Swaps in a minibinder against DsrF

The target was the intracellular sulfur oxidation protein DsrF from Gammaproteobacteria.

Target sequence: MHFVYLFTRQAYGHSLAREALDMALATAAFEQTVSLVFLNDGIYQLLTAKDAQDIDKKPHTGPINALPLYDVTNIFYLNEDRQARHINQQHLVAHASAISLPDFKNLISSADRVQSF

Starting binder sequence: GEEELKELYEEYKELIKNSPEPIGDELFREVYEVLVELAKARKDMLDDPTEENVKRYFYYRKKLKEKLKLLTPLQREYMFPMYLDIIQVVKNN

Predicted complex (target, then binder):
Amino acid sequence: MHFVYLFTRQAYGHSLAREALDMALATAAFEQTVSLVFLNDGIYQLLTAKDAQDIDKKPHTGPINALPLYDVTNIFYLNEDRQARHINQQHLVAHASAISLPDFKNLISSADRVQSF
Amino acid sequence: GEEELKELYEEYKELIKNSPEPIGDELFREVYEVLVELAKARKDMLDDPTEENVKRYFYYRKKLKEKLKLLTPLQREYMFPMYLDIIQVVKNN
């Protein structure tokens, strides 16, 4: 089966983001196909550097950086949302790939289960 | 805790027993035990990713992979929801 997990909100130390990562690891452990898509304000979770002086926008990419080690490699962000937020691609984690809106729609329509976090 | 895990064990044992493709008691117990240890190892690794905790997590990942080979696709579909419930119990304790 193919599970798609959507990250739509900024993580403020929020347990929901941890819960989504936990679910991704459990899904992969059962040898299911899992894709993570960061969109809307969720894309801020992928920032690798603290470019802003606002301490409330801390990046938390540590767990996300570990995902490929645990066979979770389908990690995407919606490129239109990156562009709308004026985020430089260089400031996002290297193992997350841009996905276009048409490809995102295809991914959602082909998934067996979609869950938002 | 342990009491909640025992309740999950008995609940899923009955569910599987009444399924189209039952799992024998011994194999079901073996899979359940691996899932509990994997859930504990997973929690420890996420909380504190030391070399030891990461190694223990991958040890039980490999054990699960071996057990999954002994199950049919339908049997795996019954076991996956049980693992998700085990994870939640372990996280809450």
């Amino acid at each position: 089966m193919h599970f798609v997990y959507l990250f739509t909100r900024q993580a403020y130390g929020h347990s929901l983001a941890r819960e989504a990562l936990d679910m991704a690891l459990a899904t992969a452990a059962f040898e299911q196909t899992v894709s993570l898509v960061f969109l809307n304000d969720g894309i801020y979770q992928l920032l690798t550097a603290k470019d802003a002086q606002d301490i409330d926008k801390k990046p938390h990419t540590g767990p996300i950086n570990a995902l490929p080690l645990y066979d979770v490699t389908n990690i995407f962000y919606l490129n239109e949302d990156r562009q709308a937020r004026h985020i430089n691609q260089q400031h996002l984690v290297a193992h997350a790939s841009a996905i276009s809106l048409p490809d995102f729609k295809n991914l959602i329509s082909s998934a067996d289960r979609v869950q938002s976090f | 805790g342990e009491e909640e895990l025992k309740e999950l064990y008995e609940e899923y044992k009955e569910l599987i027993k009444n399924s189209p493709e039952p799992i024998g008691d011994e194999l079901f117990r073996e899979v359940y035990e691996v899932l509990v240890e994997l859930a504990k190892a997973r929690k420890d690794m996420l909380d504190d990713p030391t070399e030891e905790n990461v190694k223990r997590y991958f040890y039980y990942r490999k054990k699960l992979k071996e057990k999954l080979k002994l199950l049919t696709p339908l049997q795996r579909e019954y076991m996956f929801p049980m693992y998700l419930d085990i994870i939640q119990v372990v996280k809450n304790n």

All structures and outcomes here were computed, and none was measured.

Predicted outcome of R61Y+Q88Y: it greatly destabilized the complex with the target. Binder Arg61 had touched target Ala29, hydrogen-bonded to the Tyr70 backbone and formed a salt bridge with Asp71, while binder Gln88 only grazed target Glu19. The mutant could not be placed reliably, so losing the arginine's charge pairing was only a plausible cause.

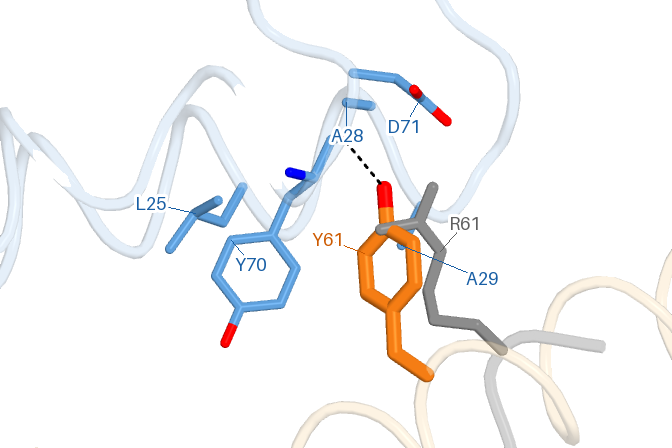
R61Y, with the old side chain gray, the new one orange, and target Leu25, Ala29, Tyr70 and Asp71 blue. Throughout, dashed lines are the polar contacts of just the one model drawn; the text follows the consensus of the predictions, so the two can differ.

As long as F58Y+Y83R was included, the binder was predicted to fall far below the running best, still the starting design. Binder Phe58 had rested against target Tyr70, and binder Tyr83 against target Ala26 and Phe30. No dependable binding mode emerged; a charged arginine may have suited that nonpolar patch poorly.

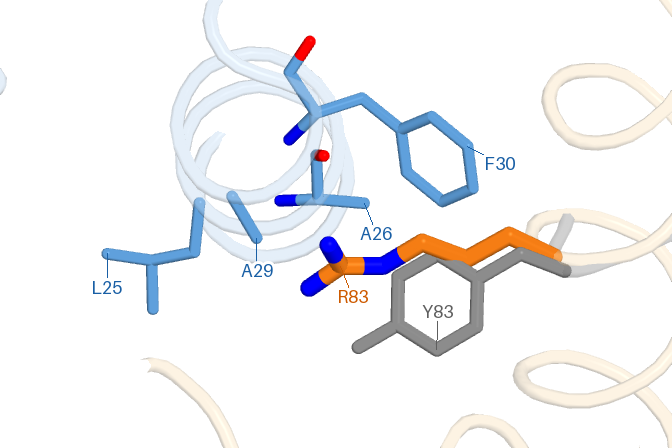
Y83R laid onto the earlier design's pose, beside target Ala26, Ala29 and Phe30.

R76I+K91N — predicted call: worse. Binder Ile76 settled against target Phe30, which the arginine had only brushed, while Asn91 replaced a salt bridge to target Asp22 with a hydrogen bond. The added nonpolar contact may not have repaid the lost charge pair.

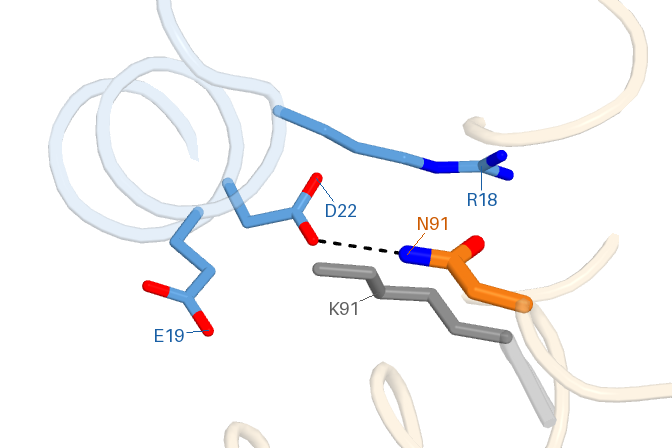
K91N beside target Arg18, Glu19 and Asp22.

Once F58L+L68K was introduced, the design became a much weaker binder in the prediction, with no trustworthy placement. Binder Phe58 had met target Tyr70, and binder Leu68 target Phe30. Burying lysine's charge beside that ring could have been costly, though the swaps were not separated.

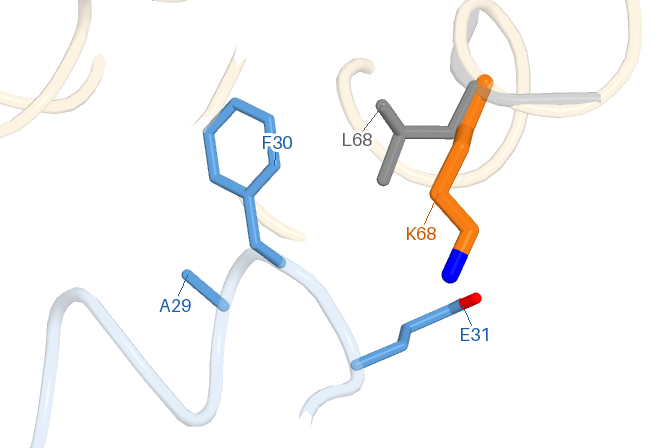
L68K laid onto the earlier design's pose, beside target Ala29, Phe30 and Glu31.

Predicted outcome of R42Q+F58L: it greatly stabilized the complex, and the mutant became the running best. Binder Gln42 traded arginine's salt bridge with target Asp22 for hydrogen bonds to that residue's side chain and backbone, and touched target Leu25. The shorter amide perhaps fitted this helix surface more closely. Binder Leu58 kept the contact with target Tyr70, and binder Leu46 and Ile87 gained target Arg18 and Asp22, respectively. Neither swap earned sole credit, but L68K now looked the likelier cause of the preceding loss.

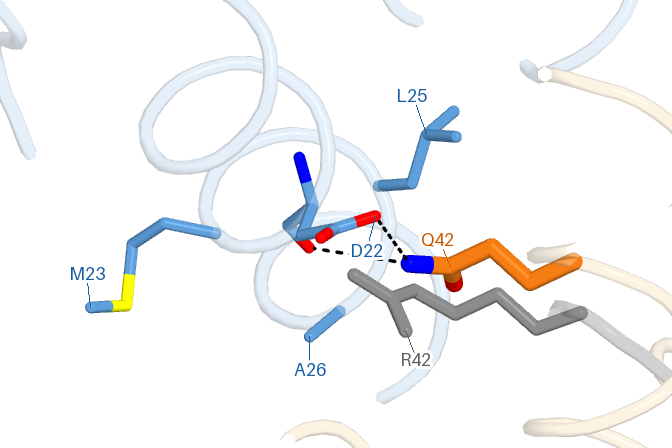
R42Q beside target Asp22, Met23, Leu25 and Ala26.

With F80W+Y83T included, the binder was expected to underperform the running best by a wide margin. Binder Trp80 kept phenylalanine's contacts with target Ala26, Thr27 and Phe30, but Thr83 reached only Phe30, losing Ala26. The small threonine may have left a gap where tyrosine's ring had been.

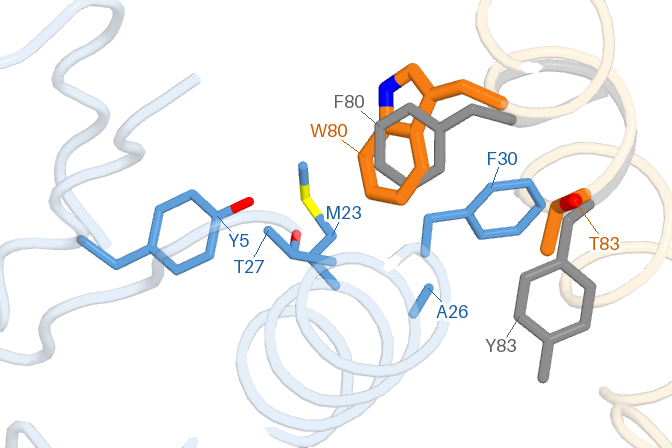
F80W+Y83T beside target Ala26, Thr27 and Phe30.

L64Y+I87L — predicted call: worse. Binder Tyr64 kept target Phe30 but lost Ala29, and binder Leu68 came off Phe30, despite some gains elsewhere. Binder Leu87 met target Asp22 as isoleucine had. The bulky tyrosine possibly disturbed the fit around Phe30.

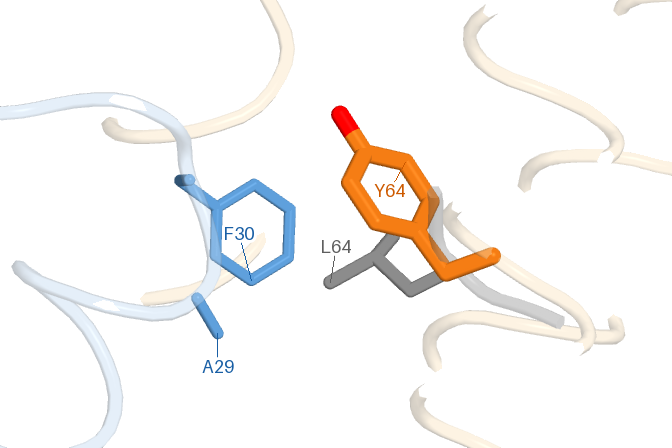
L64Y beside target Ala29 and Phe30.

Once V54T+Y83R was introduced, predicted binding became much weaker. Binder Thr54 still touched target Tyr70, and Arg83 still lay across target Ala26 and Phe30, although binder Phe80 lost Ala26. The contacts explained little, but both swaps brought polar groups to largely nonpolar surfaces, where shedding water is costly.

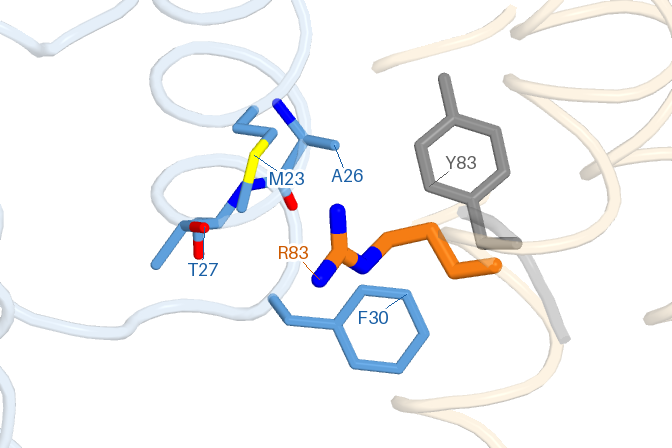
Y83R beside target Met23, Ala26, Thr27 and Phe30.

Predicted outcome of L68F+M79Q: it left the complex about as stable, and the swaps were not kept. Both binder positions touched target Phe30 before and after. They seemed to tolerate some uncharged alternatives, unless opposite effects had cancelled.

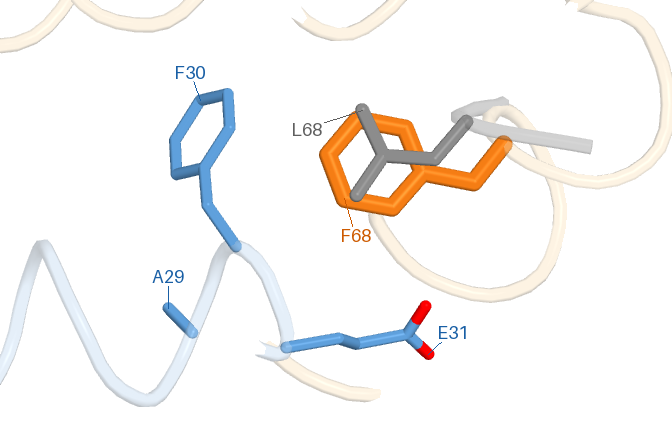
L68F beside target Ala29, Phe30 and Glu31.

As long as Q42I+L58F was included, the binder was predicted to trail far behind the running best. Binder Ile42 touched target Leu25 and Ala26, but its side chain could not hydrogen-bond to Asp22. The restored Phe58 still met target Tyr70, while binder Leu64, Met79 and Phe80 lost contacts. This supported the Gln42 and Leu58 pair without separating them.

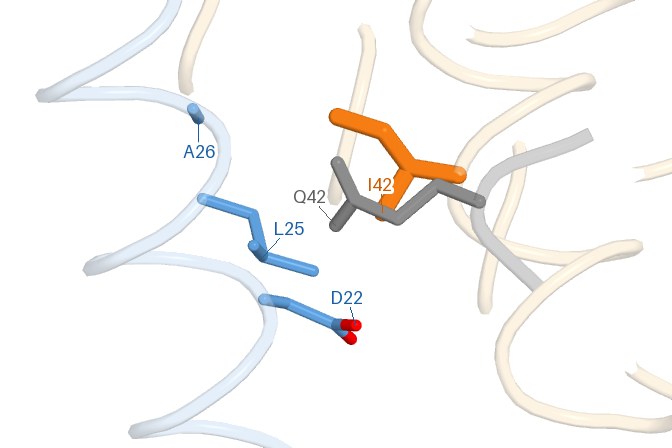
Q42I beside target Asp22, Leu25 and Ala26.

V54L+R61K — predicted call: worse. Binder Leu54 reached target Leu69 as well as Tyr70. Binder Lys61 preserved the salt bridge to target Asp71 but lost arginine's contacts with Ala29 and Tyr70, including the backbone hydrogen bond. Charge alone apparently did not replace the broad guanidinium group, although binder Gln42 also lost its bond to the target Asp22 side chain.

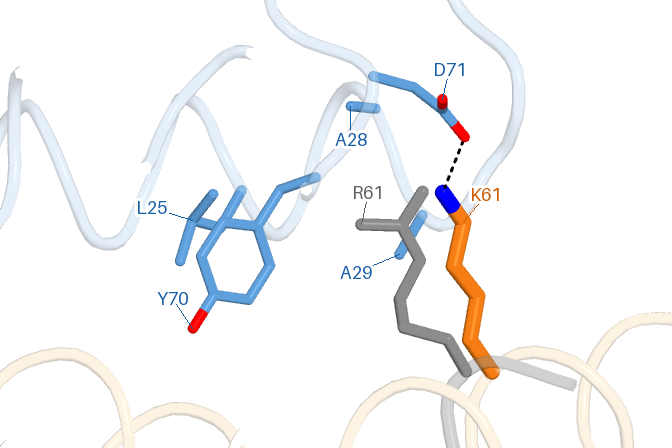
R61K beside target Ala29, Tyr70 and Asp71.

Once L64I+F80W was introduced, the design was modelled as a weaker binder. Binder Leu64 had covered target Ala29 and Phe30, whereas Ile64 merely skimmed Ala29. Binder Trp80 kept target Phe30 but exchanged Ala26 and Thr27 for Phe3. Both replacements were hydrophobic, which suggested that shape mattered here.

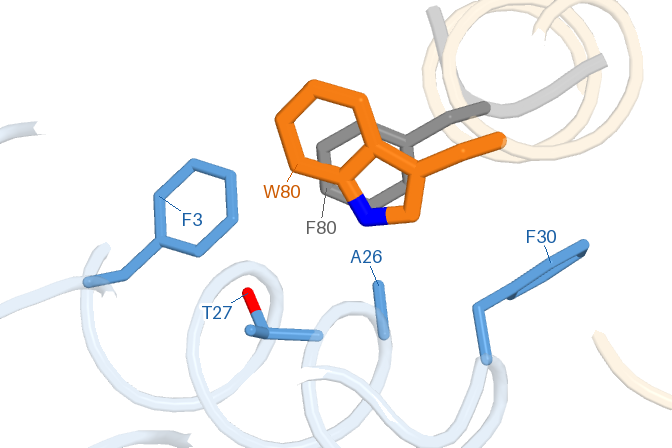
F80W beside target Phe3, Ala26, Thr27 and Phe30.

Predicted outcome of M45R+L84F: it strongly destabilized the complex. Binder Arg45 stayed against target Tyr70 and added a hydrogen bond to it, and Phe84 reached target Ala26 as well as Met23. These gains did not explain the loss; a partly buried charge or crowding by the ring might have.

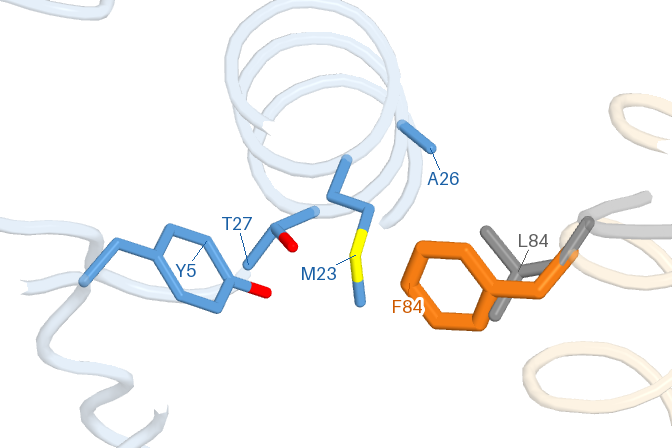
L84F beside target Tyr5, Met23, Ala26 and Thr27.

With R61Y+M79W included, the binder was expected to underperform the running best severely. Binder Tyr61 kept target Ala29, but lost Tyr70 and offered Asp71 a hydrogen bond in place of a salt bridge. Binder Trp79 touched target Phe30 as methionine had. Every mutant lacking Arg61 had lost ground, though each carried another swap.

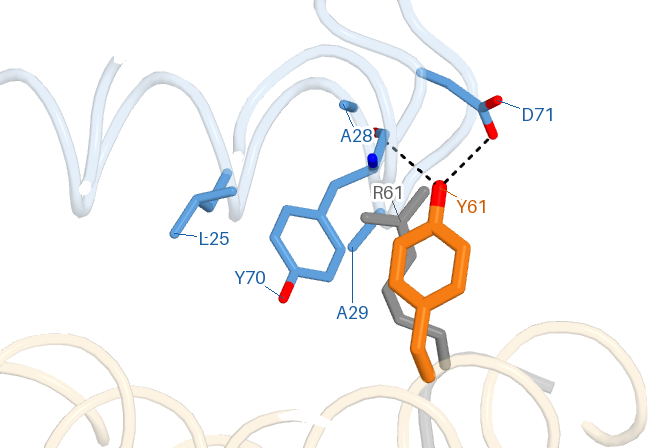
R61Y beside target Ala28, Ala29, Tyr70 and Asp71.

L46D+F80M — predicted call: no real difference, so the running best stood. Binder Met80 preserved the contacts with target Ala26, Thr27 and Phe30. Binder Asp46 gave up leucine's hold on target Arg18 and Leu25 and sat near the like charge of Asp22, but hydrogen-bonded to Tyr70. Gains and losses may have balanced.

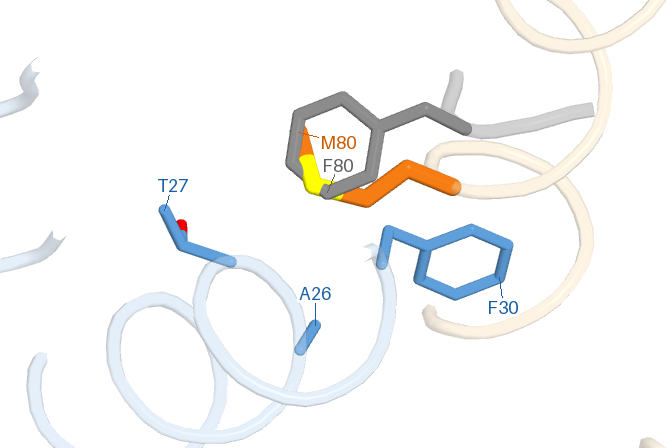
F80M beside target Ala26, Thr27 and Phe30.

Once R76M+I87K was introduced, computed binding weakened. In the running best, binder Arg76 formed a salt bridge with target Glu31; Met76 found no lasting partner. Binder Lys87 added a salt bridge to target Asp22, but binder Lys91 lost its own, suggesting that the lysines competed for one carboxylate.

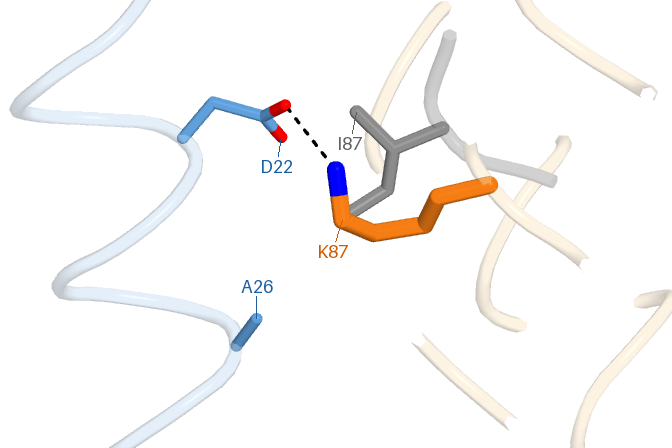
I87K beside target Asp22 and Ala26.

Predicted outcome of M45I+L84V: it stabilized the complex, and both swaps joined the running best. Binder Ile45 still lay against target Tyr70, and Val84 against target Met23. Binder Leu46 gained target Leu21, while binder Lys43 lost a backbone hydrogen bond to target Arg18. Compact, branched side chains may have seated the helices better, but the contacts did not settle why.

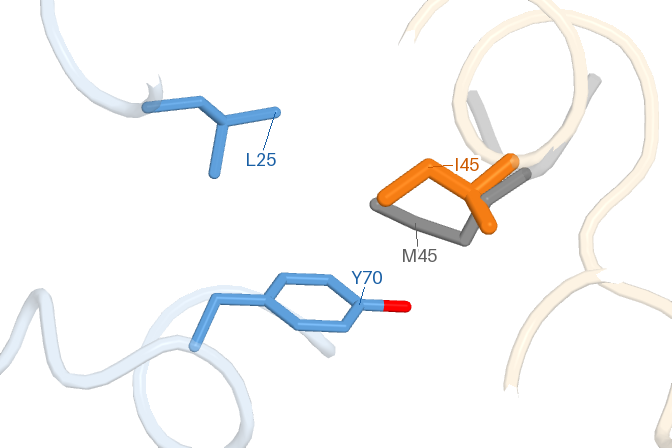
M45I beside target Leu25 and Tyr70.

As long as L35Y+K91H was included, the binder was predicted to underperform the new running best. Binder Tyr35 stayed on target Phe30, but binder Met79 came away from it. Binder His91 touched and hydrogen-bonded to target Asp22 without lysine's salt bridge. As with Asn91, a neutral partner may have served that aspartate less well.

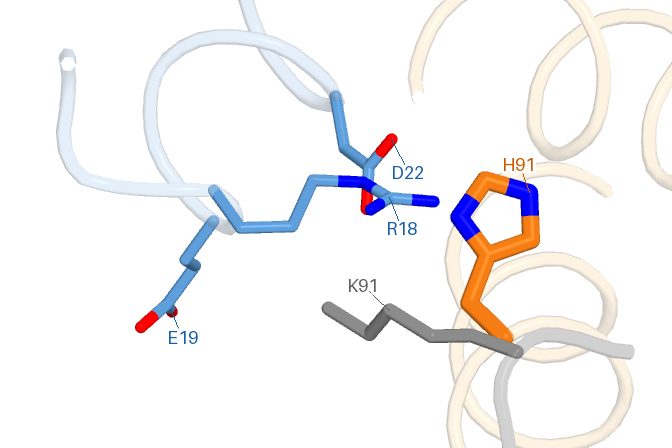
K91H beside target Arg18, Glu19 and Asp22.

K43Y+I87R — predicted call: much worse. Binder Tyr43, like the lysine before it, hardly reached target Arg18. Binder Arg87 replaced isoleucine's packing against target Asp22 with a salt bridge, and binder Lys91 again lost its own. A positive charge at 87 appeared to displace an existing pair.

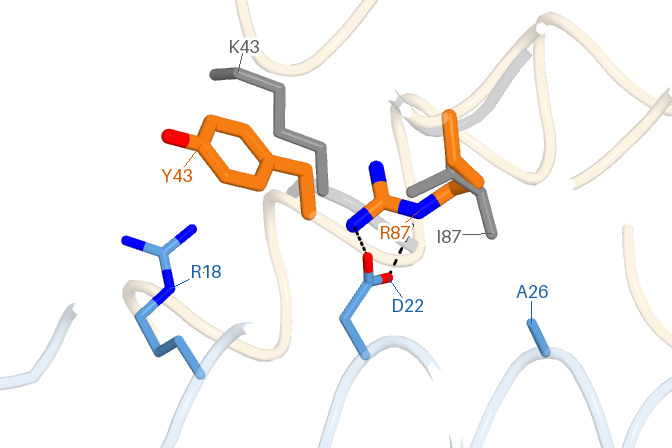
K43Y+I87R beside target Arg18, Asp22 and Ala26.

The best design overall carried R42Q+M45I+F58L+L84V and was predicted to bind far better than the start.

Final binder sequence: GEEELKELYEEYKELIKNSPEPIGDELFREVYEVLVELAKAQKDILDDPTEENVKRYLYYRKKLKEKLKLLTPLQREYMFPMYVDIIQVVKNN

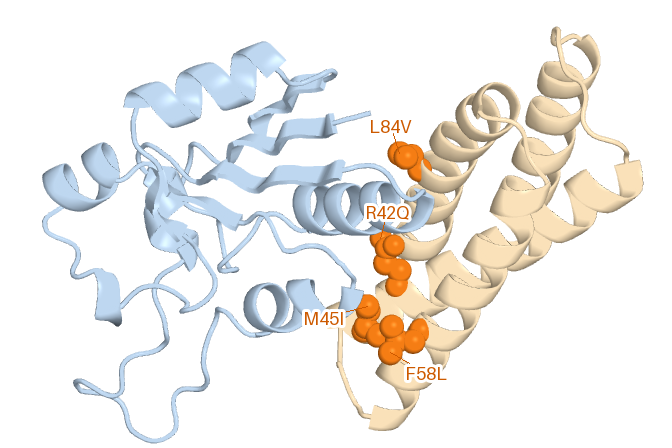
The whole final complex, with the target pale blue, the binder pale orange and side chains that differ from the start as orange spheres.

Because swaps came in pairs, the preferences at single positions remained inferences. The predictions favored a largely nonpolar cradle around target Phe30 and nearby Ala26 and Ala29, built from binder Leu35, Leu64, Leu68, Met79, Phe80 and Tyr83, with Phe68, Gln79 and Met80 apparently tolerated. They also favored binder Ile45, Tyr57 and Leu58 against target Tyr70, and a small Val84 against target Met23.

Among polar contacts, they favored glutamine at binder 42 hydrogen-bonding to target Asp22, and arginine at binder 61 spanning the target's Tyr70 backbone and Asp71. Binder Asp47, Arg76 and Lys91 made salt bridges with target Arg18, Glu31 and Asp22, respectively. The predictions disfavored mutants with positive charge at binder 45, 68, 83 or 87, with bulkier rings at 64, 80 or 84, or without Arg61, Tyr83 or Lys91, even when new contacts appeared.